The target was a co-chaperone DjlA N-terminal domain-containing protein from Alphaproteobacteria. Its binding site spanned a loop and neighbouring helices, where acidic side chains lie among hydrophobic ones. The binder was a 114-residue nanobody (VHH).

Target sequence, possibly one domain of the protein: MTIQTPMTEQQVLIHLMLAMAAADEAISDAELSRVERLIDFLPVFENFPPEDLDIVTESFVELMSVEEGLDSLMTLLANTLPDELHETAYALAVEIAAADLTVTPEELHLLDMIRDFLKVDKLAAAAIERGARARFHKLPQ

Starting nanobody: QVQLVETGGGLVQPGGSLRLSCTASGFTIKYYPMTWYRQAPGKQRELVAVINPKDGSTNYTDSVRGRFTISRDNTKNMVYLQMNSLKPEDTAVYYCNVRNGNSWGQGTQVTVSS

Folding the sequences together gives this model.
């Protein structure tokens, strides 16, 4: 019998960001770089060892290799994250989605799942989405 | 942009050898099981070989076991298929991909005929 260490809040949040970034079967170099920048910058990732990202990325790819992987991730989010981090999780997901020029139907569905599983208030979700759109606006012609 | 390009195919006599190469760009292969598939005319695409990340363990379909060897070079972002003792039934277009991936390159044609 193998005893596994429970996933930390930081690791679960990184799994979430990778799930948003993985539009296809693989995470692009650009998407992984963006995840790295968020980990380096945001206070919720303070003291996360940068060398551990490889381990978490391997764990994520393994989790998503099975059909139930996304449902398992949502369950991990709901069970691992304290209430005060639910809006943070949603904000991270929106940040990754907003970096793309076009939000795909798959990304919209995933955002809906996160909102439902973490019970993010509708007004809070709209404010988070609006703030992200404001940050990624391009200069007018 | 995720891209896979297969090279090294050609015409070879039965019993001969070929080495196929797959160059990946836009993503890093080291996290993923990488696979070679093949598709013969009029047949469905079939799995040929898998190389797993981290421990490098491999698996092969029965018809090629002992004759084909999959390998990877994570620093060059490349996957290889060494094909020895080729038979006419190995004739196919060969593709590399992430295991269960949906993005396909053009493949490389292998033809084994006398």
């Amino acid at each position: 019998m193998t005893i596994q260490t429970p996933m930390t809040e930081q690791q679960v949040l990184i799994h979430l960001m990778l799930a948003m970034a993985a539009a296809d079967e693989a995470i692009s170099d650009a998407e992984l770089s963006r995840v790295e920048r968020l980990i380096d910058f945001l206070p919720v990732f303070e003291n996360f060892p940068p060398e551990d990202l490889d381990i978490v990325t391997e764990s994520f790819v393994e989790l998503m290799s099975v059909e139930e992987g996304l449902d398992s991730l949502m369950t991990l989010l709901a069970n691992t994250l304290p209430d005060e981090l639910h809006e943070t999780a949603y904000a991270l997901a929106v940040e990754i989605a907003a970096a793309d020029l076009t939000v795909t139907p798959e990304e919209l569905h995933l955002l809906d799942m996160i909102r439902d599983f973490l019970k993010v208030d509708k007004l809070a979700a709209a404010a988070i989405e609006r703030g992200a759109r404001a940050r990624f606006h391009k200069l007018p012609q | 942009q995720v891209q896979l390009v297969e090279t090294g195919g050609g015409l070879v006599q039965p019993g001969g050898s070929l080495r196929l190469s797959c160059t990946a760009s836009g993503f890093t292969i080291k996290y993923y099981p990488m696979t070679w598939y093949r598709q013969a005319p009029g047949k469905q695409r079939e799995l040929v070989a898998v190389i797993n990340p981290k421990d490098g363990s491999t698996n092969y379909t029965d018809s090629v076991r002992g004759r084909f060897t999959i390998s990877r070079d994570n620093t060059k972002n490349m996957v290889y298929l060494q094909m020895n003792s080729l038979k006419p039934e190995d004739t196919a277009v060969y593709y590399c991909n992430v295991r269960n991936g949906n993005s396909w390159g053009q493949g490389t044609q292998v033809t084994v005929s006398s």

All structures and effects described here were predicted computationally and judged at the interface, not measured. Residues are numbered sequentially along each chain, without an antibody scheme.

At the start, CDR1 made most of the contacts. Binder G26 and T28 hydrogen-bonded to target D29, binder F27 and Y32 met the target loop, and binder K30 and Y31 engaged target D54. Each round mutated the working design, meaning the best nanobody so far.

Round 1 tried Y31H/K54H. With both present, the predicted hold on the target loosened sharply. Binder Y31 in CDR1 had hydrogen-bonded to target D54 and lain against D54, T57 and E58, while binder K54 in CDR2 had only grazed target E58. The variant could not be placed reliably, so neither histidine could be singled out, and the starting design stayed.

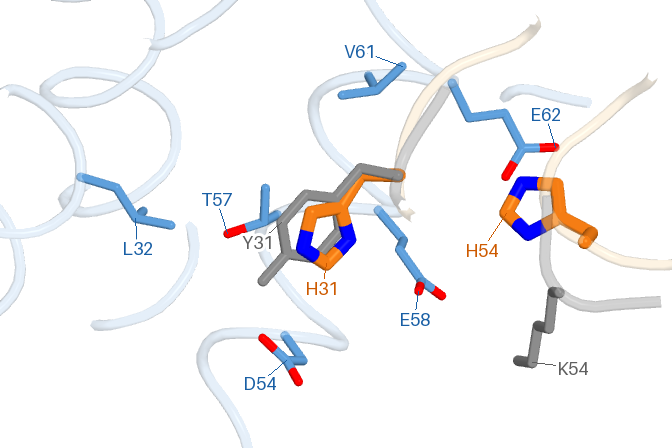
Y31H/K54H near target L32, D54, T57, E58, V61 and E62, with old side chains gray, new ones orange and target residues blue. Here and below, any dashes link polar atoms that lie close in one sampled model; the discussion ignores those that don't recur across predictions.

For the G26N/N100P variant in round 2, the modelled interface bound better. In CDR1, binder N26 kept the backbone hydrogen bond to target D29. In CDR3, N100 had made no lasting contact, whereas P100 rested on target A26 and bonded to it backbone to backbone. Binder N102 lost its hydrogen bond to target E25. Proline may have steadied CDR3, although the mutations were not tested apart. Both were carried forward.

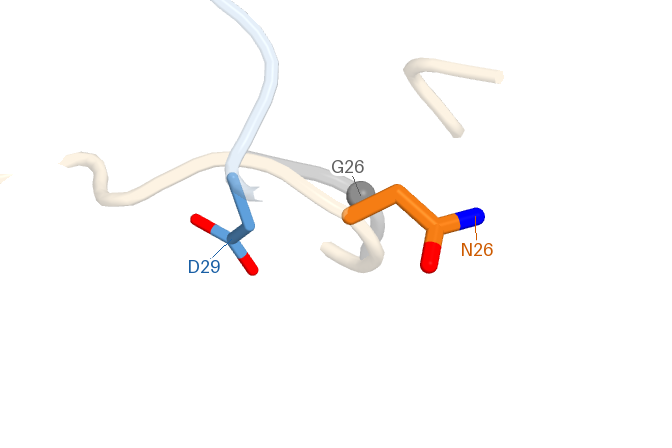
G26N beside target D29.

Following T28K in round 3, the target was predicted to be bound better than by the working design. This CDR1 position exchanged a hydrogen bond to target D29 for a salt bridge, while binder P100 lost its backbone bond to target A26. A positive charge probably suited the aspartate better than a neutral hydroxyl had. K28 was kept.

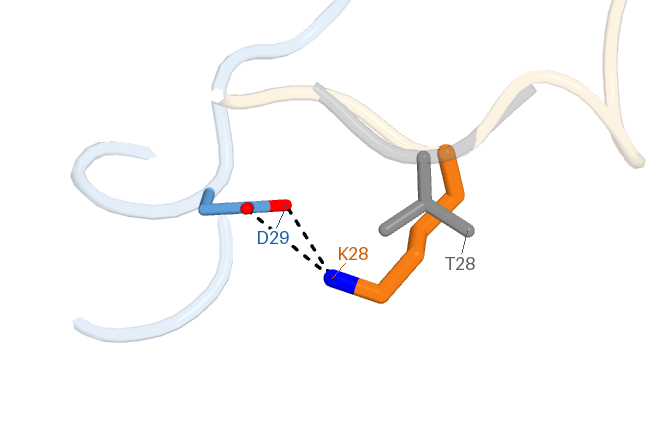
T28K beside target D29.

Round 4 introduced N26Y, and with it the computed hold loosened. The backbone hydrogen bond from this CDR1 position to target D29 persisted, so the contacts did not explain the decline. The working design retained N26.

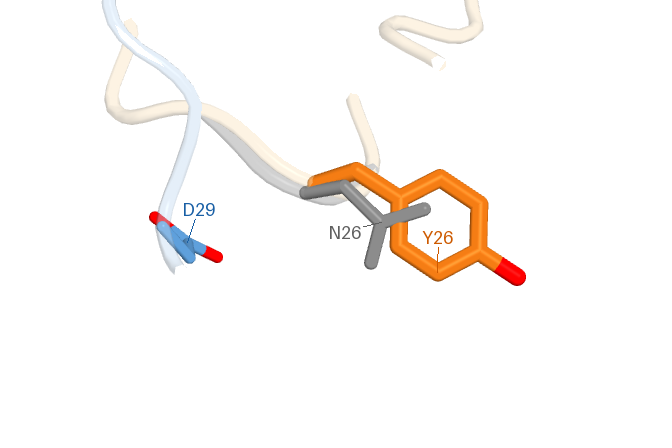
N26Y beside target D29.

For the F27Y variant in round 5, predicted binding was worse. Either ring at this CDR1 position sat against target A26. In CDR3, binder V98 gained contact with target A26, and binder P100 regained its backbone bond there but left target E25. The added hydroxyl found no hydrogen-bond partner on the target and may have been awkward to accommodate. F27 stayed.

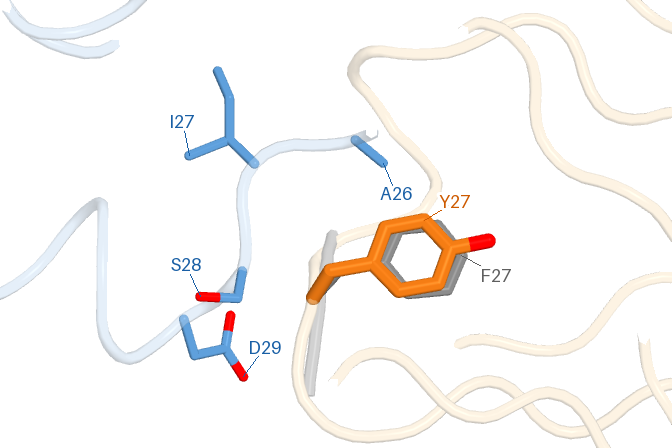
F27Y with target A26, I27, S28 and D29.

Following F27D/Y32F in round 6, the target was expected to be bound less well than by the working design. Binder D27 gave up the contact with target A26 and only brushed V61. Binder Y32 had touched target A26 and V61 and hydrogen-bonded to the I27 backbone. Without the hydroxyl, binder F32 lay among target L18, I27, L32, T57, F60 and V61, with the nanobody docked differently. That broader hydrophobic contact brought no net gain, and the pair was dropped.

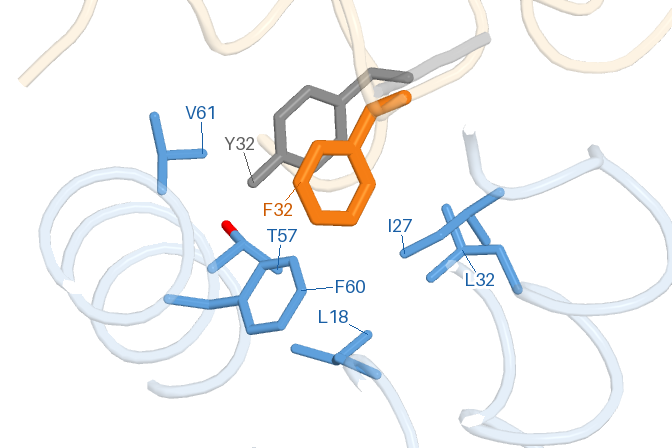
Y32F with target L18, I27, L32, T57, F60 and V61, the old binder laid onto the new pose.

Round 7 combined N26G/Y32F in CDR1, and the predicted hold became far looser. Binder G26 kept the backbone bond to target D29, while binder F32 touched target I27 and V61 without a hydrogen bond. The nanobody shifted, bringing its V2 and V98 onto target A26 and its P33 onto target V61. Salt bridges from binder K30 to target D54 and binder K54 to target E62 broke, and binder Y31 left target E58. The Y32 hydroxyl may have helped position the nanobody, though its removal was not isolated. Neither mutation was kept.

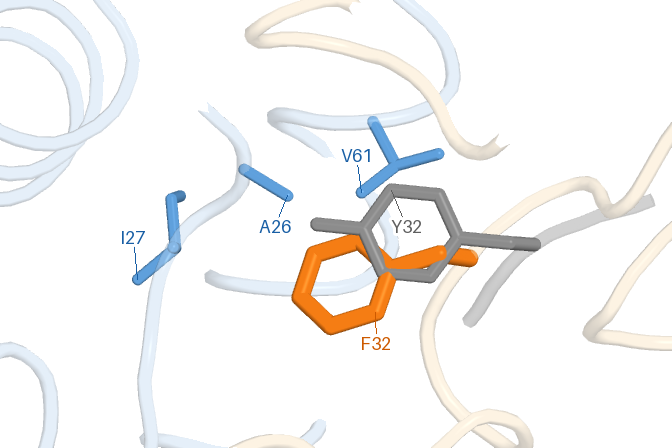
Y32F with target A26, I27 and V61.

For the K28Y/G101S variant in round 8, the modelled interface bound far worse. Binder Y28 leaned on target D29 and L32 in place of the D29 salt bridge. In CDR3, G101 had shared a backbone hydrogen bond with target D24, whereas S101 had no consistent partner. Either lost polar interaction could have mattered, and the pair was discarded.

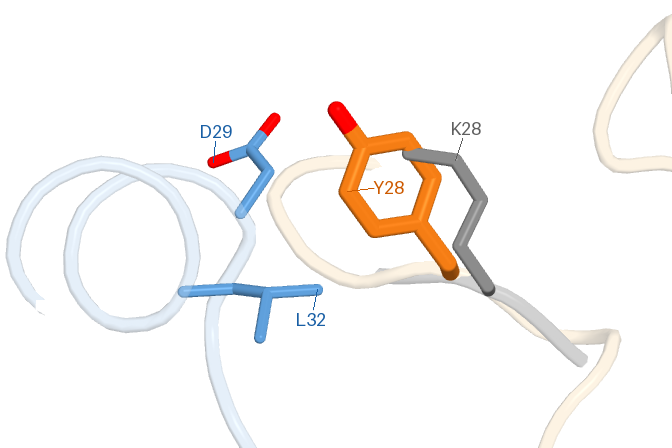
K28Y with target D29 and L32.

Following Y31A/Y32L in round 9, predicted binding fell far below that of the working design. These CDR1 tyrosines had supplied hydrogen bonds to target D54 and the I27 backbone, along with packing across loop and helix. Alanine and leucine offer neither ring nor hydroxyl, which may be why no dependable binding arrangement emerged. Both tyrosines stayed.

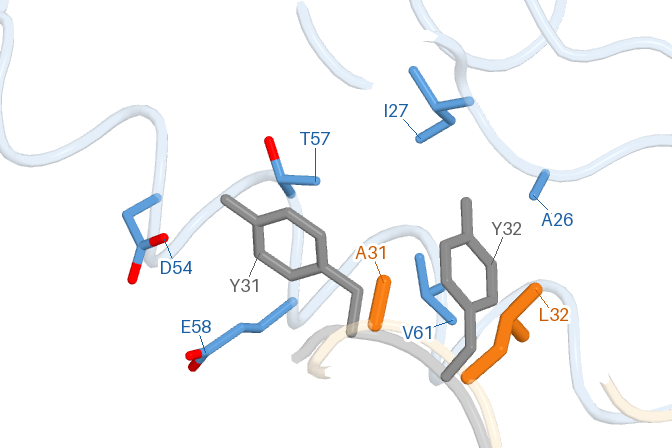
Y31A/Y32L laid onto the earlier design's pose, with target A26, I27, D54, T57, E58 and V61.

Round 10 tried Y31F/G101K. With both present, the computed hold tightened. Binder F31 lost the hydrogen bond to target D54 but still covered D54, T57 and E58, suggesting that the ring could serve without its hydroxyl. Binder K101 replaced a backbone bond to target D24 with a salt bridge, a plausible match for this acidic stretch. Binder V2, V98 and N102 gained contact with target S28, A26 and E25 respectively, while binder P100 left target E25. The pair joined the working design, its separate effects unknown.

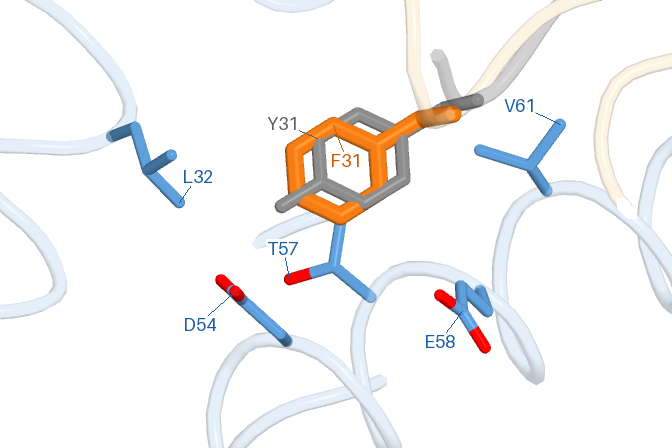
Y31F with target L32, D54, T57, E58 and V61.

For the F27V variant in round 11, the interface was predicted to bind worse. Binder F27 had rested against target A26, but valine only skimmed target A26, I27 and D29. The short, branched side chain probably could not fill the space the ring had occupied. F27 was retained.

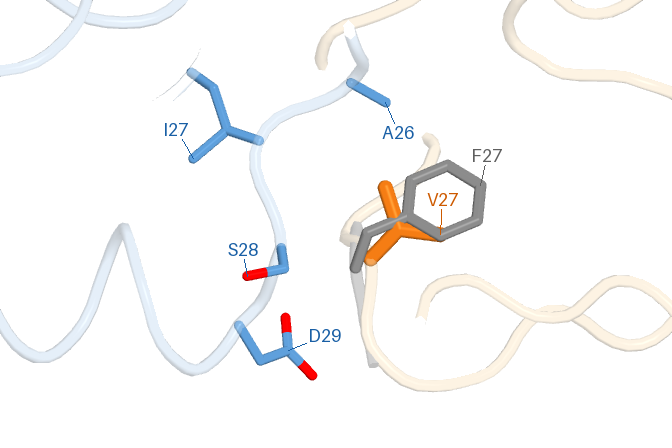
F27V with target A26, I27, S28 and D29.

Following F31Y/R99W/P100N in round 12, the target was expected to be bound better than by the working design. Binder Y31 recovered its hydrogen bond to target D54. In CDR3, R99 had only grazed target A23 through A26, whereas W99 settled against target A22, F60, V61 and M64 and hydrogen-bonded to S65. Binder position 100 had no stable contact before or after. Binder V2 gained contact with target E25 and A26, binder K101 traded its salt bridge to target D24 for packing against E25, and binder N102 lost its contacts with target E25 and A26. Tryptophan's large ring and NH donor seemed well suited to a hydrophobic patch with a polar edge, but the gain belonged to the mutations together. All three were carried forward.

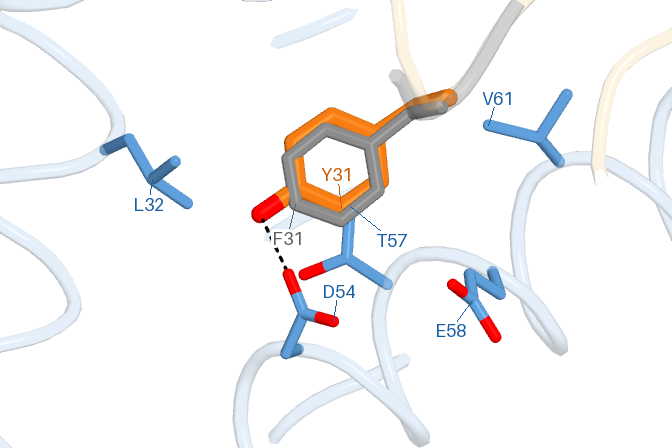
F31Y with target L32, D54, T57, E58 and V61.

Round 13 introduced Y31S/W99I, and the modelled hold loosened greatly. Binder Y31 had covered the target helix around T57, and binder W99 the patch around target F60. With smaller side chains at both positions, the nanobody had no trustworthy placement. Lost aromatic surface was a possible cause, and the working design stood.

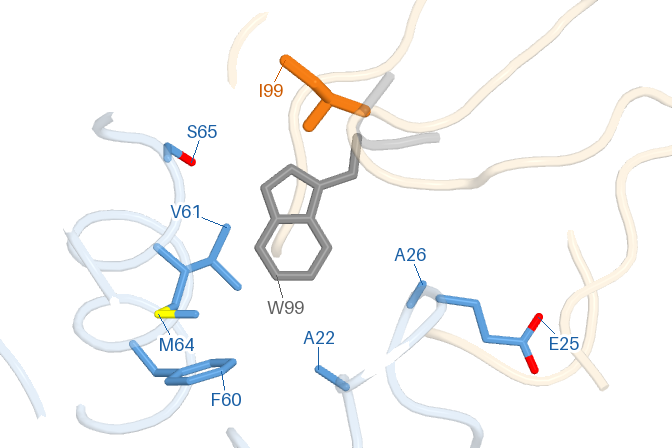
W99I laid onto the earlier design's pose, with target A22, E25, A26, F60, V61, M64 and S65.

For the F27S/V98M variant in round 14, computed binding was worse. Binder S27 hydrogen-bonded to the backbone of target I27 instead of packing against A26, while M98 in CDR3 touched target A26 as valine had. Binder V2 left target A26, and binder W99 lost its bond to target S65. The new polar contact apparently did not offset these losses, and neither mutation was adopted.

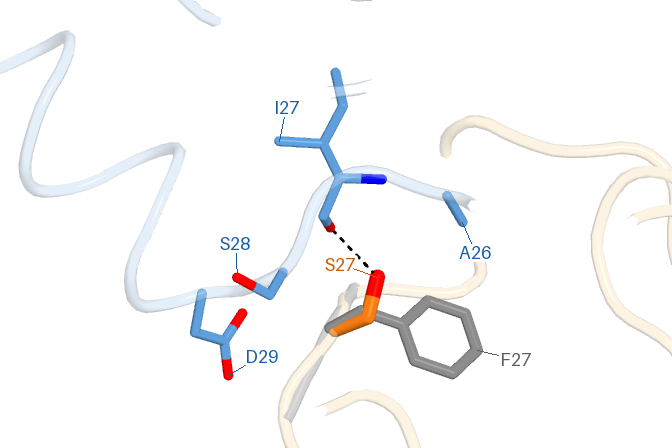
F27S with target A26, I27, S28 and D29.

Following F27P in round 15, the target was predicted to be bound far worse than by the working design. The ring that had met target A26 was gone, and the variant could not be docked with confidence. Proline restricts the backbone and lacks an amide hydrogen, so it may also have distorted CDR1. It was not kept.

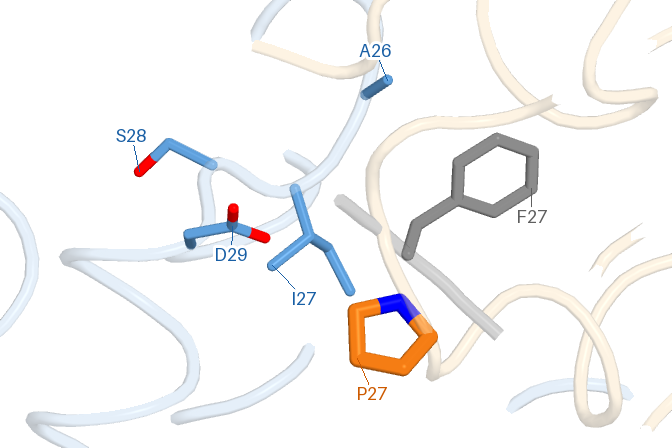
F27P with target A26, I27, S28 and D29.

Round 16 paired F27M/Y32F. With both present, the expected hold loosened. Binder M27 made a backbone hydrogen bond to target D29 but lost the packing against A26. Binder F32 touched target I27 and V61 without tyrosine's hydrogen bond, and binder V2 left target E25. Either mutation could have weakened the fit to the target loop, and both were set aside.

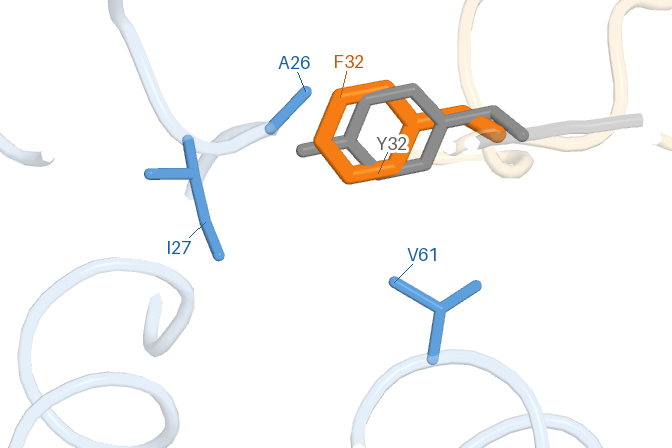
Y32F with target A26, I27 and V61.

For the F27Y/W99F variant in round 17, the modelled interface bound far worse. Binder Y27 stayed on target A26 and added a backbone bond to D29, but binder F99 kept none of tryptophan's steady contacts. Binder V2 came away from target E25 and A26, as did binder V98 from target A26. Since F27Y alone had cost less in an earlier design, the smaller ring at 99 probably added to the damage. The pair was rejected.

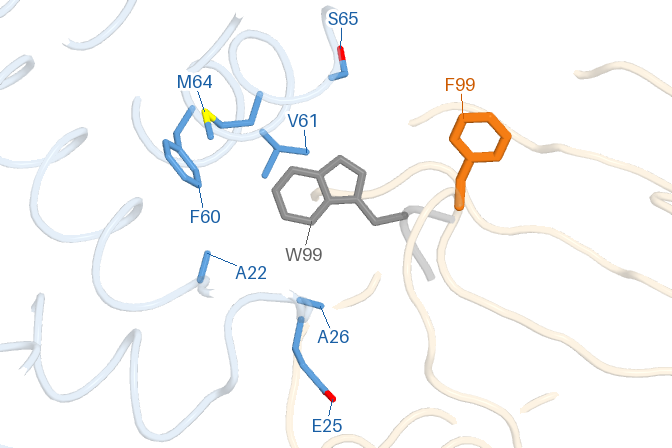
W99F with target A22, E25, A26, F60, V61, M64 and S65.

Following V98M/K101N in round 18, predicted binding was far weaker than with the working design. Binder M98 still met target A26, but binder N101 lost lysine's contact with target E25. Between them, binder W99 lost its contact with target A22 and its bond to S65. That bond had also vanished in round 14, hinting that methionine at 98 disturbed its neighbour. Neither mutation was kept.

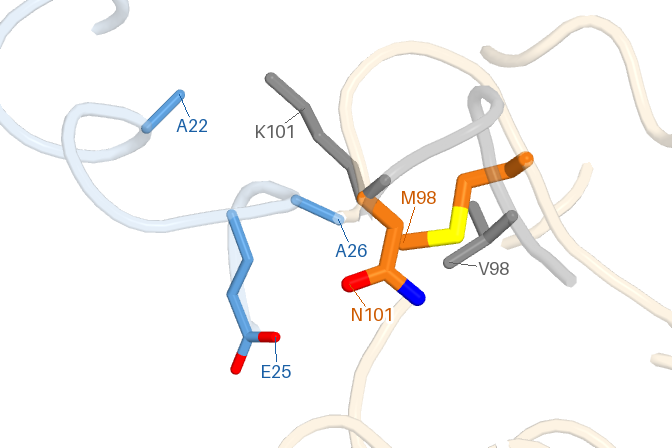
V98M/K101N with target A22, E25 and A26.

The best design overall came from round 12 and differed from the start by G26N/T28K/R99W/G101K. It was predicted to bind far better than the starting nanobody, and its interface was modelled with confidence.

Final nanobody: QVQLVETGGGLVQPGGSLRLSCTASNFKIKYYPMTWYRQAPGKQRELVAVINPKDGSTNYTDSVRGRFTISRDNTKNMVYLQMNSLKPEDTAVYYCNVWNKNSWGQGTQVTVSS

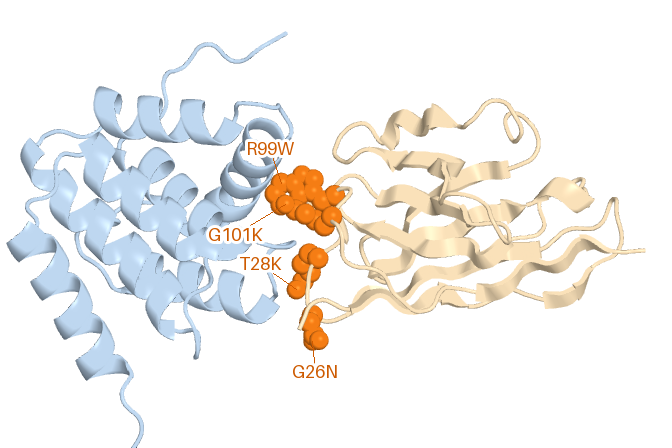
The whole final complex, with the target pale blue, the binder pale orange and side chains that differ from the start as orange spheres.

For this target, the predictions favored aromatic side chains bordered by lysines facing acidic residues. In CDR1, that meant F27 against target A26, a ring at 31 along target D54, T57 and E58, and Y32 touching target A26 and V61 while bonding to the I27 backbone. Both tyrosine and phenylalanine at 31 appeared in improved designs. In CDR3, the favored arrangement put V98 against target A26 and W99 on target A22, F60, V61 and M64, with a hydrogen bond to S65. Around these, binder K28, K30 and K54 paired with target D29, D54 and E62 respectively, though only K28 showed its benefit in isolation. Binder K101 and framework V2 lay against the target loop, and binder N26 met target D29 through its backbone.

The predictions disfavored tyrosine at binder position 26 and every replacement tried for F27, with proline the most damaging of those tested alone. They also went against variants that removed the ring at 31 or the hydroxyl at 32, replaced K28 or K101, shrank W99 or put methionine at 98. Those changes all came in pairs, so their individual costs remained uncertain.